Interviewer: The target is IscA, an iron-sulfur cluster assembly protein from Bacillales: MNMTEQAKTYIQQAMVENAVDTIRFYSVAGCCGSSLAVALQPAEESDLVEIIDEVKIAIQPEMKEELSNVTIATEEDNGELSLVLEGYNPSACC

The starting minibinder is: SRSLDEIFEELLDEFKFISSRRKRIARREFRRNKDKAKVYRDPKTGRIIYEIPFSNPEAKTKKGYVVLAEEKDDYRLVVEFFKDGRVKIIIEVP

Computed backbone of the complex, before any changes:
């Protein structure tokens, strides 16, 4: 898993503003049994914790393989950013 | 007990990493489509899941997937934007 410089800055700024030091990638219920979710929240006990470019990342273990080649990036809309996952291939189910 | 509308609006306001434009799309599509929600119980957690899928050409992403979550008071909101213009809103109720 990689991160662009702009995504790093965007995440770090949000972490400071919200007094949270972790971005978490985890699964939630979905039409194929699960969907990916991304949030500023603490790691859970079973999470895989990594530091990538000085950003603490928590990954629920069942998401590890699906996220292995993903790049955390940004997409711009009229001067505002959204966080995007490049190379993420969600299940075709649904 | 809180209405689905109250949960959605409160949690959407808390979302990080999303442009104002994408928040507006999510809000508009929720209002249009909430009566068509698929409702089921997540067997893993026992939570009630409202899943609201739709398509909007304005929601297309260019680079990857926008997948965001926010939690408050055991409620969770997940919003997913796809490259082909699909959007999925998931609301978890304890």

Where do they meet?

Designer: Binder F17 sits among target Y10, I11, A14, I23, L40 and L83. The binder's strands meet the target's Y26–L40 stretch, and binder R21 and R22 face acidic target E75 and D77. All structures and binding effects here are computed, not measured.

Interviewer: Would you expect F17→L/I49→V/Y65→F to loosen the binder's hold?

Designer: No, the predicted hold tightens, making this our template, the design that further mutations build on. Loop residue L17 keeps the hydrophobic contacts except target I23, while V49 only grazes target A29. F65 still rests against target Y88 and P90, so the hydroxyl seems dispensable. No single mutation can be credited.

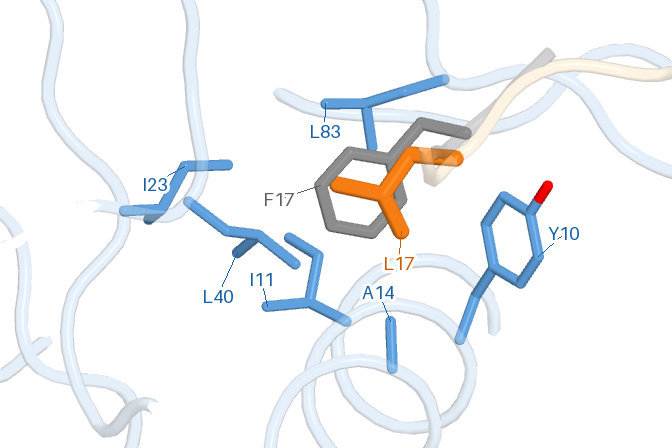
F17→L beside target Y10, I11, A14 and L83, with the old side chain gray, the new orange and target residues blue. The close-ups each come from a single predicted structure, whose polar contacts are dashed; a bond that most other predictions lack is treated as absent in the text.

Interviewer: Does L17→Y/S19→K/G64→K strengthen predicted binding?

Designer: No, it gets far weaker, and no reliable placement emerges. In the template, S19 hydrogen-bonds to target D77 and S82, and G64 lies near target V84. Larger, more polar replacements may not fit these loop positions.

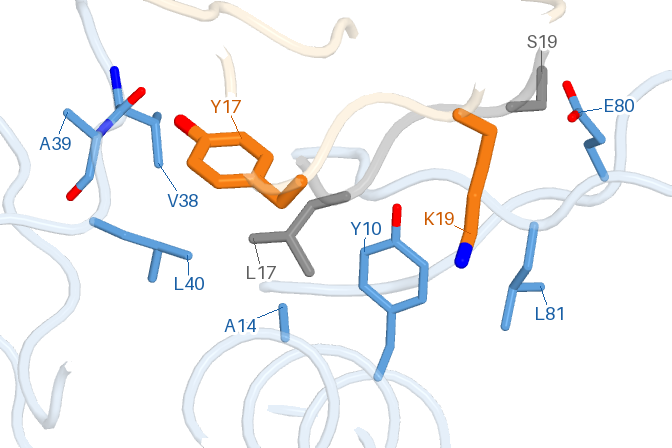
L17→Y and S19→K with target Y10, L40, E80 and L81.

Interviewer: Is modelled binding impaired by A69→G/I90→F?

Designer: Yes, impaired. G69 keeps the backbone hydrogen bond to target V38, and F90 gains contact with target G30, so contacts don't explain it. Glycine's flexibility may unsettle its strand.

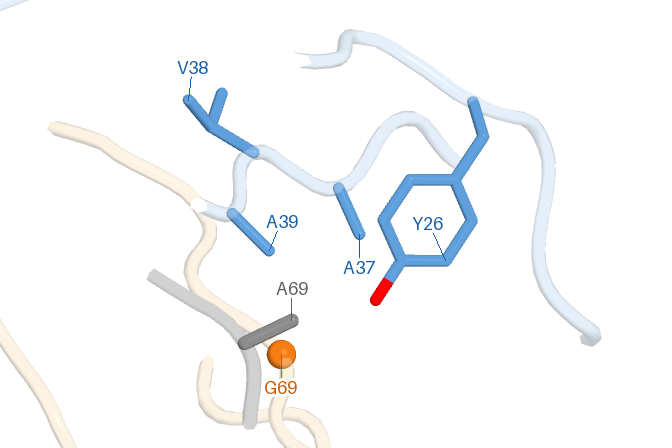
A69→G beside target A37 and V38.

Interviewer: Which direction does predicted affinity move with F65→Y/A69→V/E80→R?

Designer: Downward. Y65 keeps its contacts, V69 adds packing on target A37, and R80 hydrogen-bonds to target S35. However, binder V78 loses target V28, perhaps because bulkier neighbors disturb the sheet's fit.

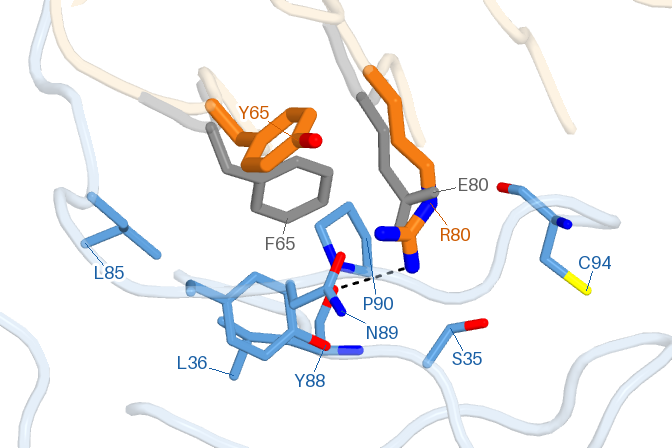
F65→Y and E80→R with target S35, Y88 and P90.

Interviewer: Does S20→D/G64→Y give better computed affinity than the template has?

Designer: No, poorer. Y64 reaches target P90, but helix residue D20 replaces serine's side-chain hydrogen bond to target E80 with a likely repulsion between negative charges. Binder R22 also loses its salt bridge to target E75.

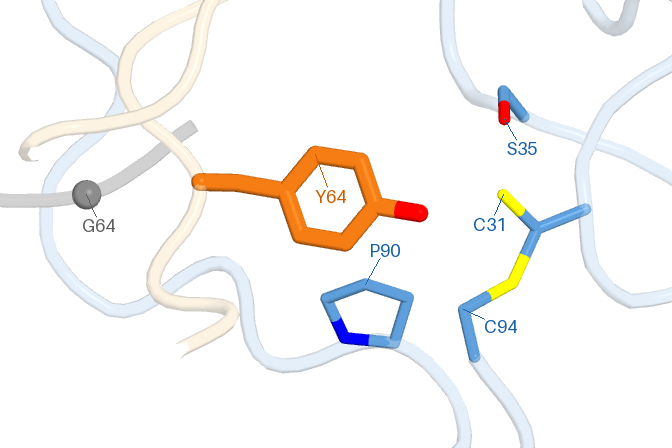
G64→Y near target P90, with the old binder overlaid on the new pose.

Interviewer: Would K62→S/Y75→R disrupt binding?

Designer: No, predicted binding looks undisturbed, and the template stays. Loop position 62 loses its backbone hydrogen bond to target E75, while binder K63 gains a salt bridge to target E86, possibly compensating. Neither residue at binder position 75 makes lasting contact.

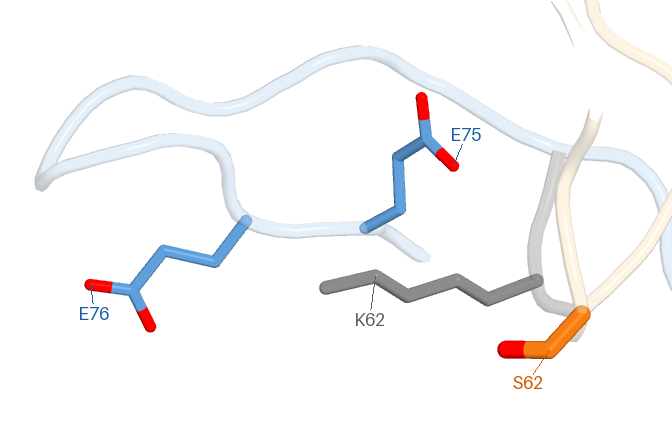
K62→S near target E75 and E76.

Interviewer: Would you expect L17→E/K62→M/I90→F to loosen the hold?

Designer: Yes, the predicted hold loosens drastically, leaving no trustworthy pose. Putting a charge into leucine's hydrophobic pocket is the likeliest cause, since burying a carboxylate is costly, but the other mutations may contribute.

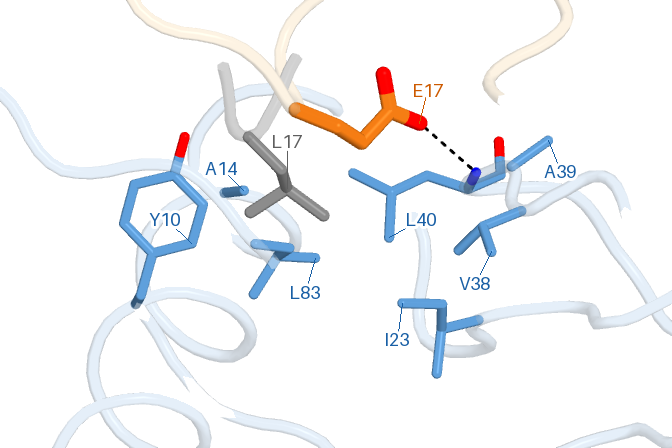
L17→E with target Y10, A14, L40 and L83.

Interviewer: Does V49→I/F65→Y/V67→T strengthen modelled binding?

Designer: No, it weakens. I49 makes no stable contact, and Y65 moves from target Y88 and P90 to E75 and V84. T67 keeps target L36 but sets a hydroxyl beside that nonpolar residue, which may be unfavorable.

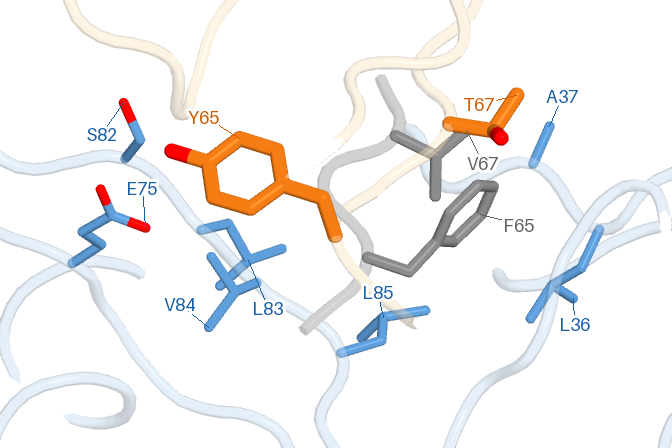
F65→Y and V67→T with target L36, E75 and V84.

Interviewer: Is predicted binding impaired by Y40→F/V67→P/R76→F?

Designer: Yes, it suffers. F40 meets target G30 and P67 keeps target L36, but F76 loses arginine's hydrogen bond to target Y26 and its packing on V28. The binder shifts, and its L17 loses target I11 and L83, plausibly weakening that anchor.

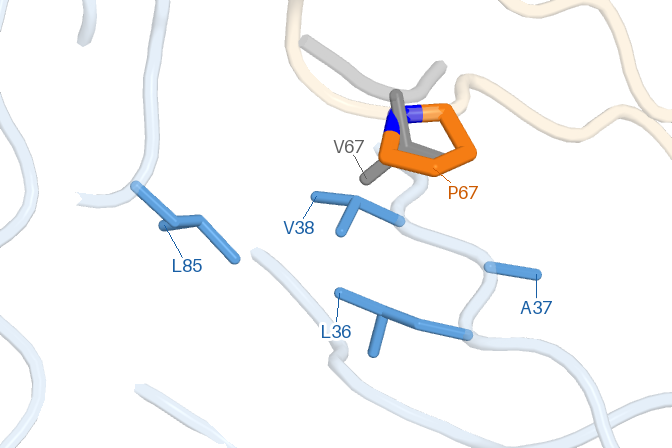
V67→P beside target L36 and V38.

Interviewer: Which way does computed affinity move with Y40→M/V67→A/E92→Q?

Designer: Upward, and this becomes the template. On the binder's strands, flexible M40 lies against target C31, which tyrosine only skimmed, and Q92 hydrogen-bonds to target A29's backbone, as an amide can and a carboxylate cannot donate. Loop residue A67 gives up packing on target V38 but keeps L36. Their separate contributions are unknown.

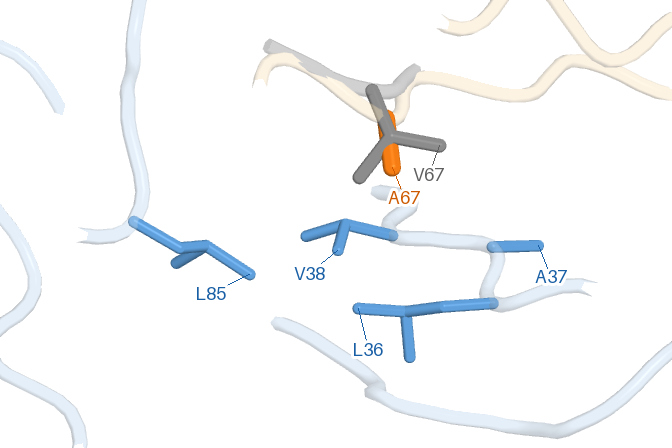
V67→A beside target L36 and V38.

Interviewer: Does E51→K/A69→Q/Q92→D give better predicted affinity than that template has?

Designer: No, far poorer. K51 moves its hydrogen bond from target C31's backbone to G30's, and Q69 gains one to target Y26. But D92 loses target A29, while binder K38 and V49 lose packing nearby, suggesting a poorer fit along this stretch.

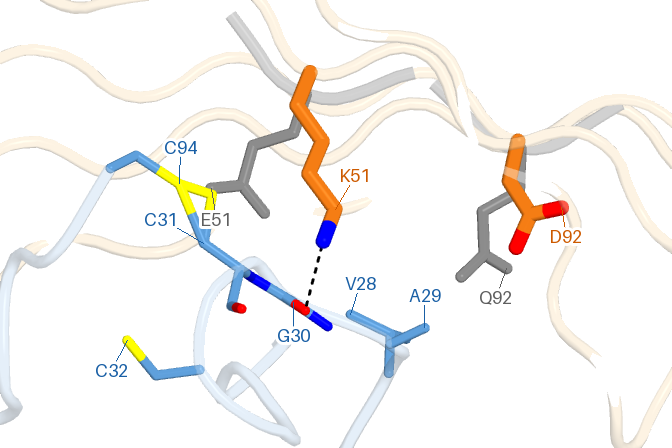
E51→K and Q92→D near target A29, G30 and C31.

Interviewer: Would I18→V/K38→D/K88→A disrupt binding?

Designer: Yes, severely, according to the prediction. V18 preserves the backbone hydrogen bond to target Y10, but D38 loses target C31 and A88 loses the hydrogen bond to target S35. The lysines' reach may matter, as may their charge against an acidic target.

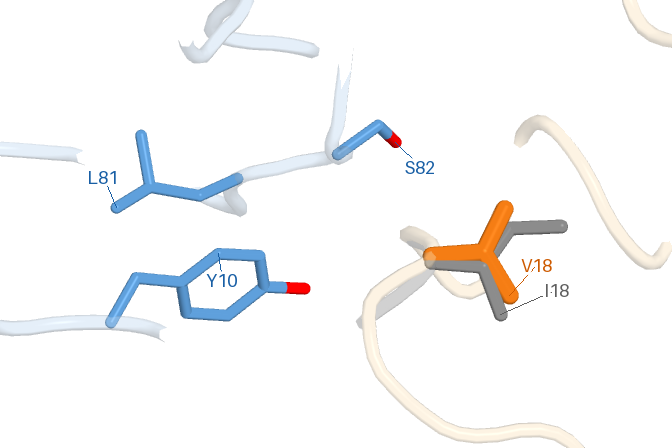
I18→V near target Y10, L81 and S82.

Interviewer: Would you expect K16→T/V49→M/L68→V to loosen the hold?

Designer: No, the predicted hold is about unchanged, so we keep the template. T16 loses target N18 but retains L40, M49 still meets target A29, and position 68 remains marginal to target V38. These positions appear tolerant.

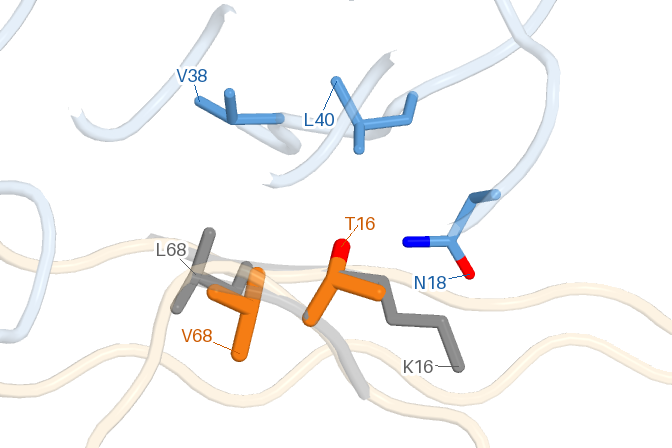
K16→T and L68→V with target N18, V38 and L40.

Interviewer: Does P53→I/E80→N strengthen predicted binding?

Designer: Yes, and both mutations enter the template. I53 reaches target C94, where proline had no steady contact, and isoleucine generally suits a strand better. N80 keeps the hydrogen bond to target L36's backbone without the negative charge. Either could be responsible.

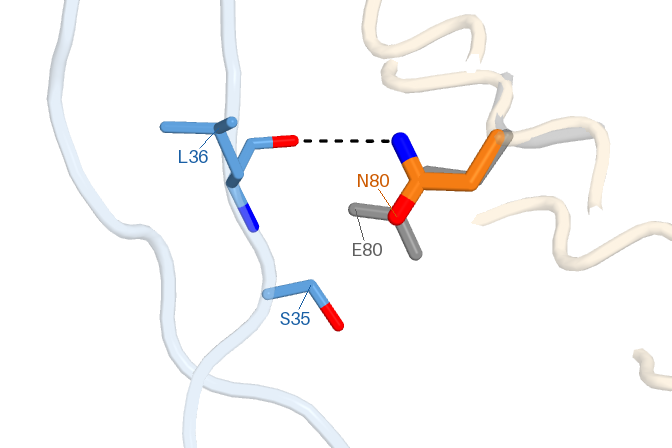
E80→N beside target S35 and L36.

Interviewer: Is modelled binding impaired by L17→W/T61→Y/N80→T?

Designer: Yes, greatly. Y61 gains packing on target E75, S82 and V84, but T80 loses target L36. W17 trades target I11 for I23, and binder I18 and S19 lose backbone hydrogen bonds, suggesting that tryptophan's bulk displaces the loop.

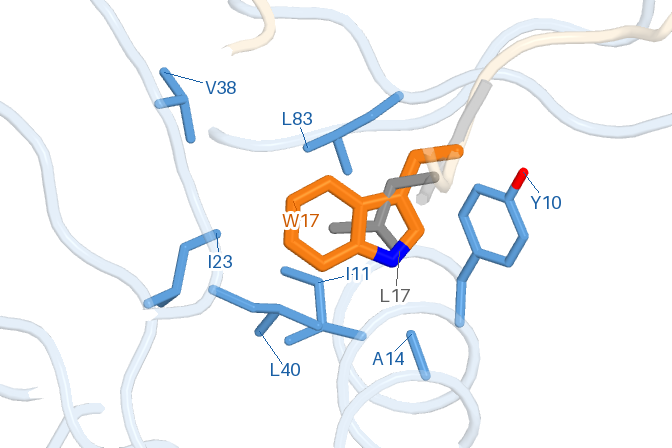
L17→W among target Y10, I11, I23 and L83.

Interviewer: Where does predicted affinity go with D42→A/V78→M/R86→W?

Designer: It stays about level, so the template stands. On the strands, A42 mostly withdraws from target A29, M78 swaps target V28 for S35 while keeping A37, and W86 finds target A92. Gains and losses may cancel.

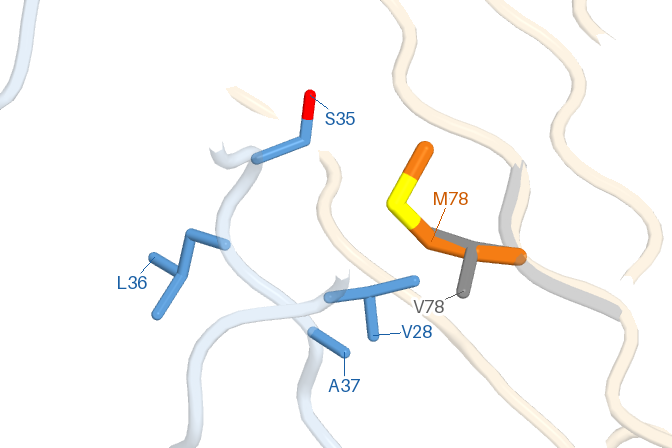
V78→M with target V28, S35 and A37.

Interviewer: Does S19→Q/D42→F/T61→Q give better computed affinity than the template has?

Designer: No, poorer. Positions 42 and 61 keep similar contacts. Q19 makes new hydrogen bonds but loses serine's to target D77 and L81, while binder L17 loses target I11, A14 and its backbone bond to L83. The longer side chain probably dislodges its neighbor.

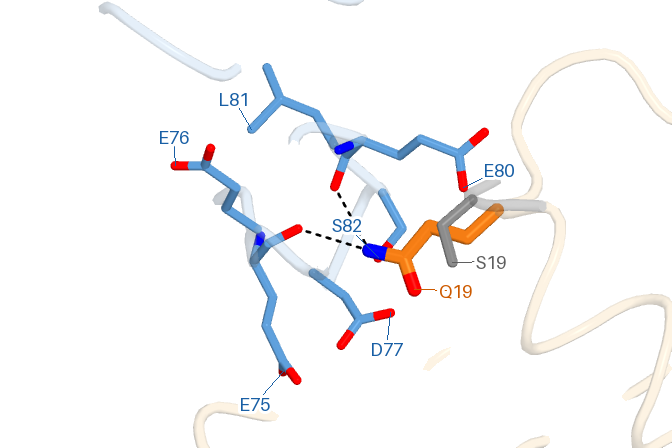
S19→Q with target D77, E80, L81 and S82.

Interviewer: Would K16→Q/F82→Y/R86→L disrupt binding?

Designer: No, predicted binding is about the same, and these aren't kept. Q16 adds a hydrogen bond to target N18, while Y82 and L86 both reach target A92. Extra contacts at the rim apparently add little.

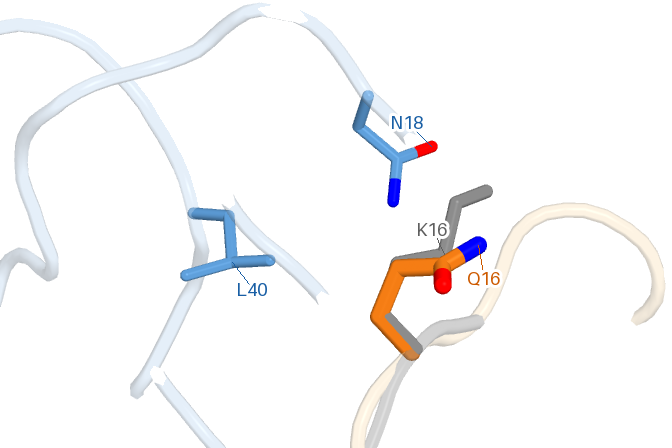
K16→Q beside target N18 and L40.

Interviewer: Which design comes out best?

Designer: The one carrying F17→L/Y40→M/I49→V/P53→I/Y65→F/V67→A/E80→N/E92→Q, with a confidently modelled interface and far better predicted binding than the start: SRSLDEIFEELLDEFKLISSRRKRIARREFRRNKDKAKVMRDPKTGRIVYEIIFSNPEAKTKKGFVALAEEKDDYRLVVNFFKDGRVKIIIQVP

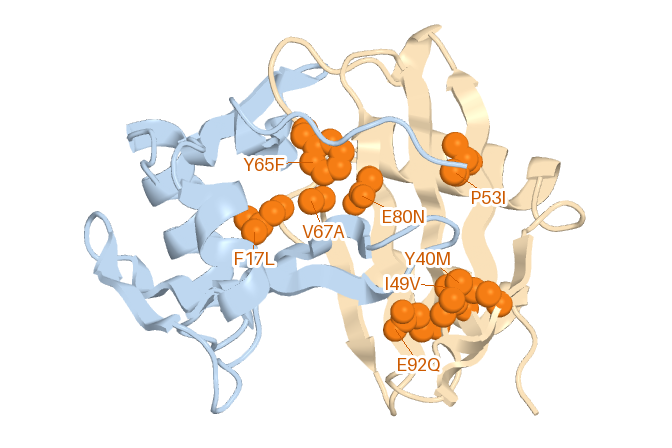
The final complex, target pale blue and binder pale orange, with side chains that differ from the start as orange spheres.

Interviewer: What does this target want from a binder?

Designer: Every mutant combines mutations, so these preferences are inferences. The predictions favor a moderately sized hydrophobic residue at binder 17, such as leucine, in the pocket around target Y10, I11 and L83. Beside it they favor small serines at 19 and 20, then arginines facing target D77.

They also favor backbone pairing with target L85 and V38, using binder F65 and alanines at 67 and 69, with R76 against target Y26. Along the target's A29–L36 stretch, they favor M40, lysines at 38 and 88, and neutral amides at 80 and 92. Binder I53 adds a nonpolar contact with target C94.

The predictions argue against charge or extra bulk at binder 17, long side chains at 19, aspartate at 20, and new contacts that come at the expense of the pocket or backbone pairing.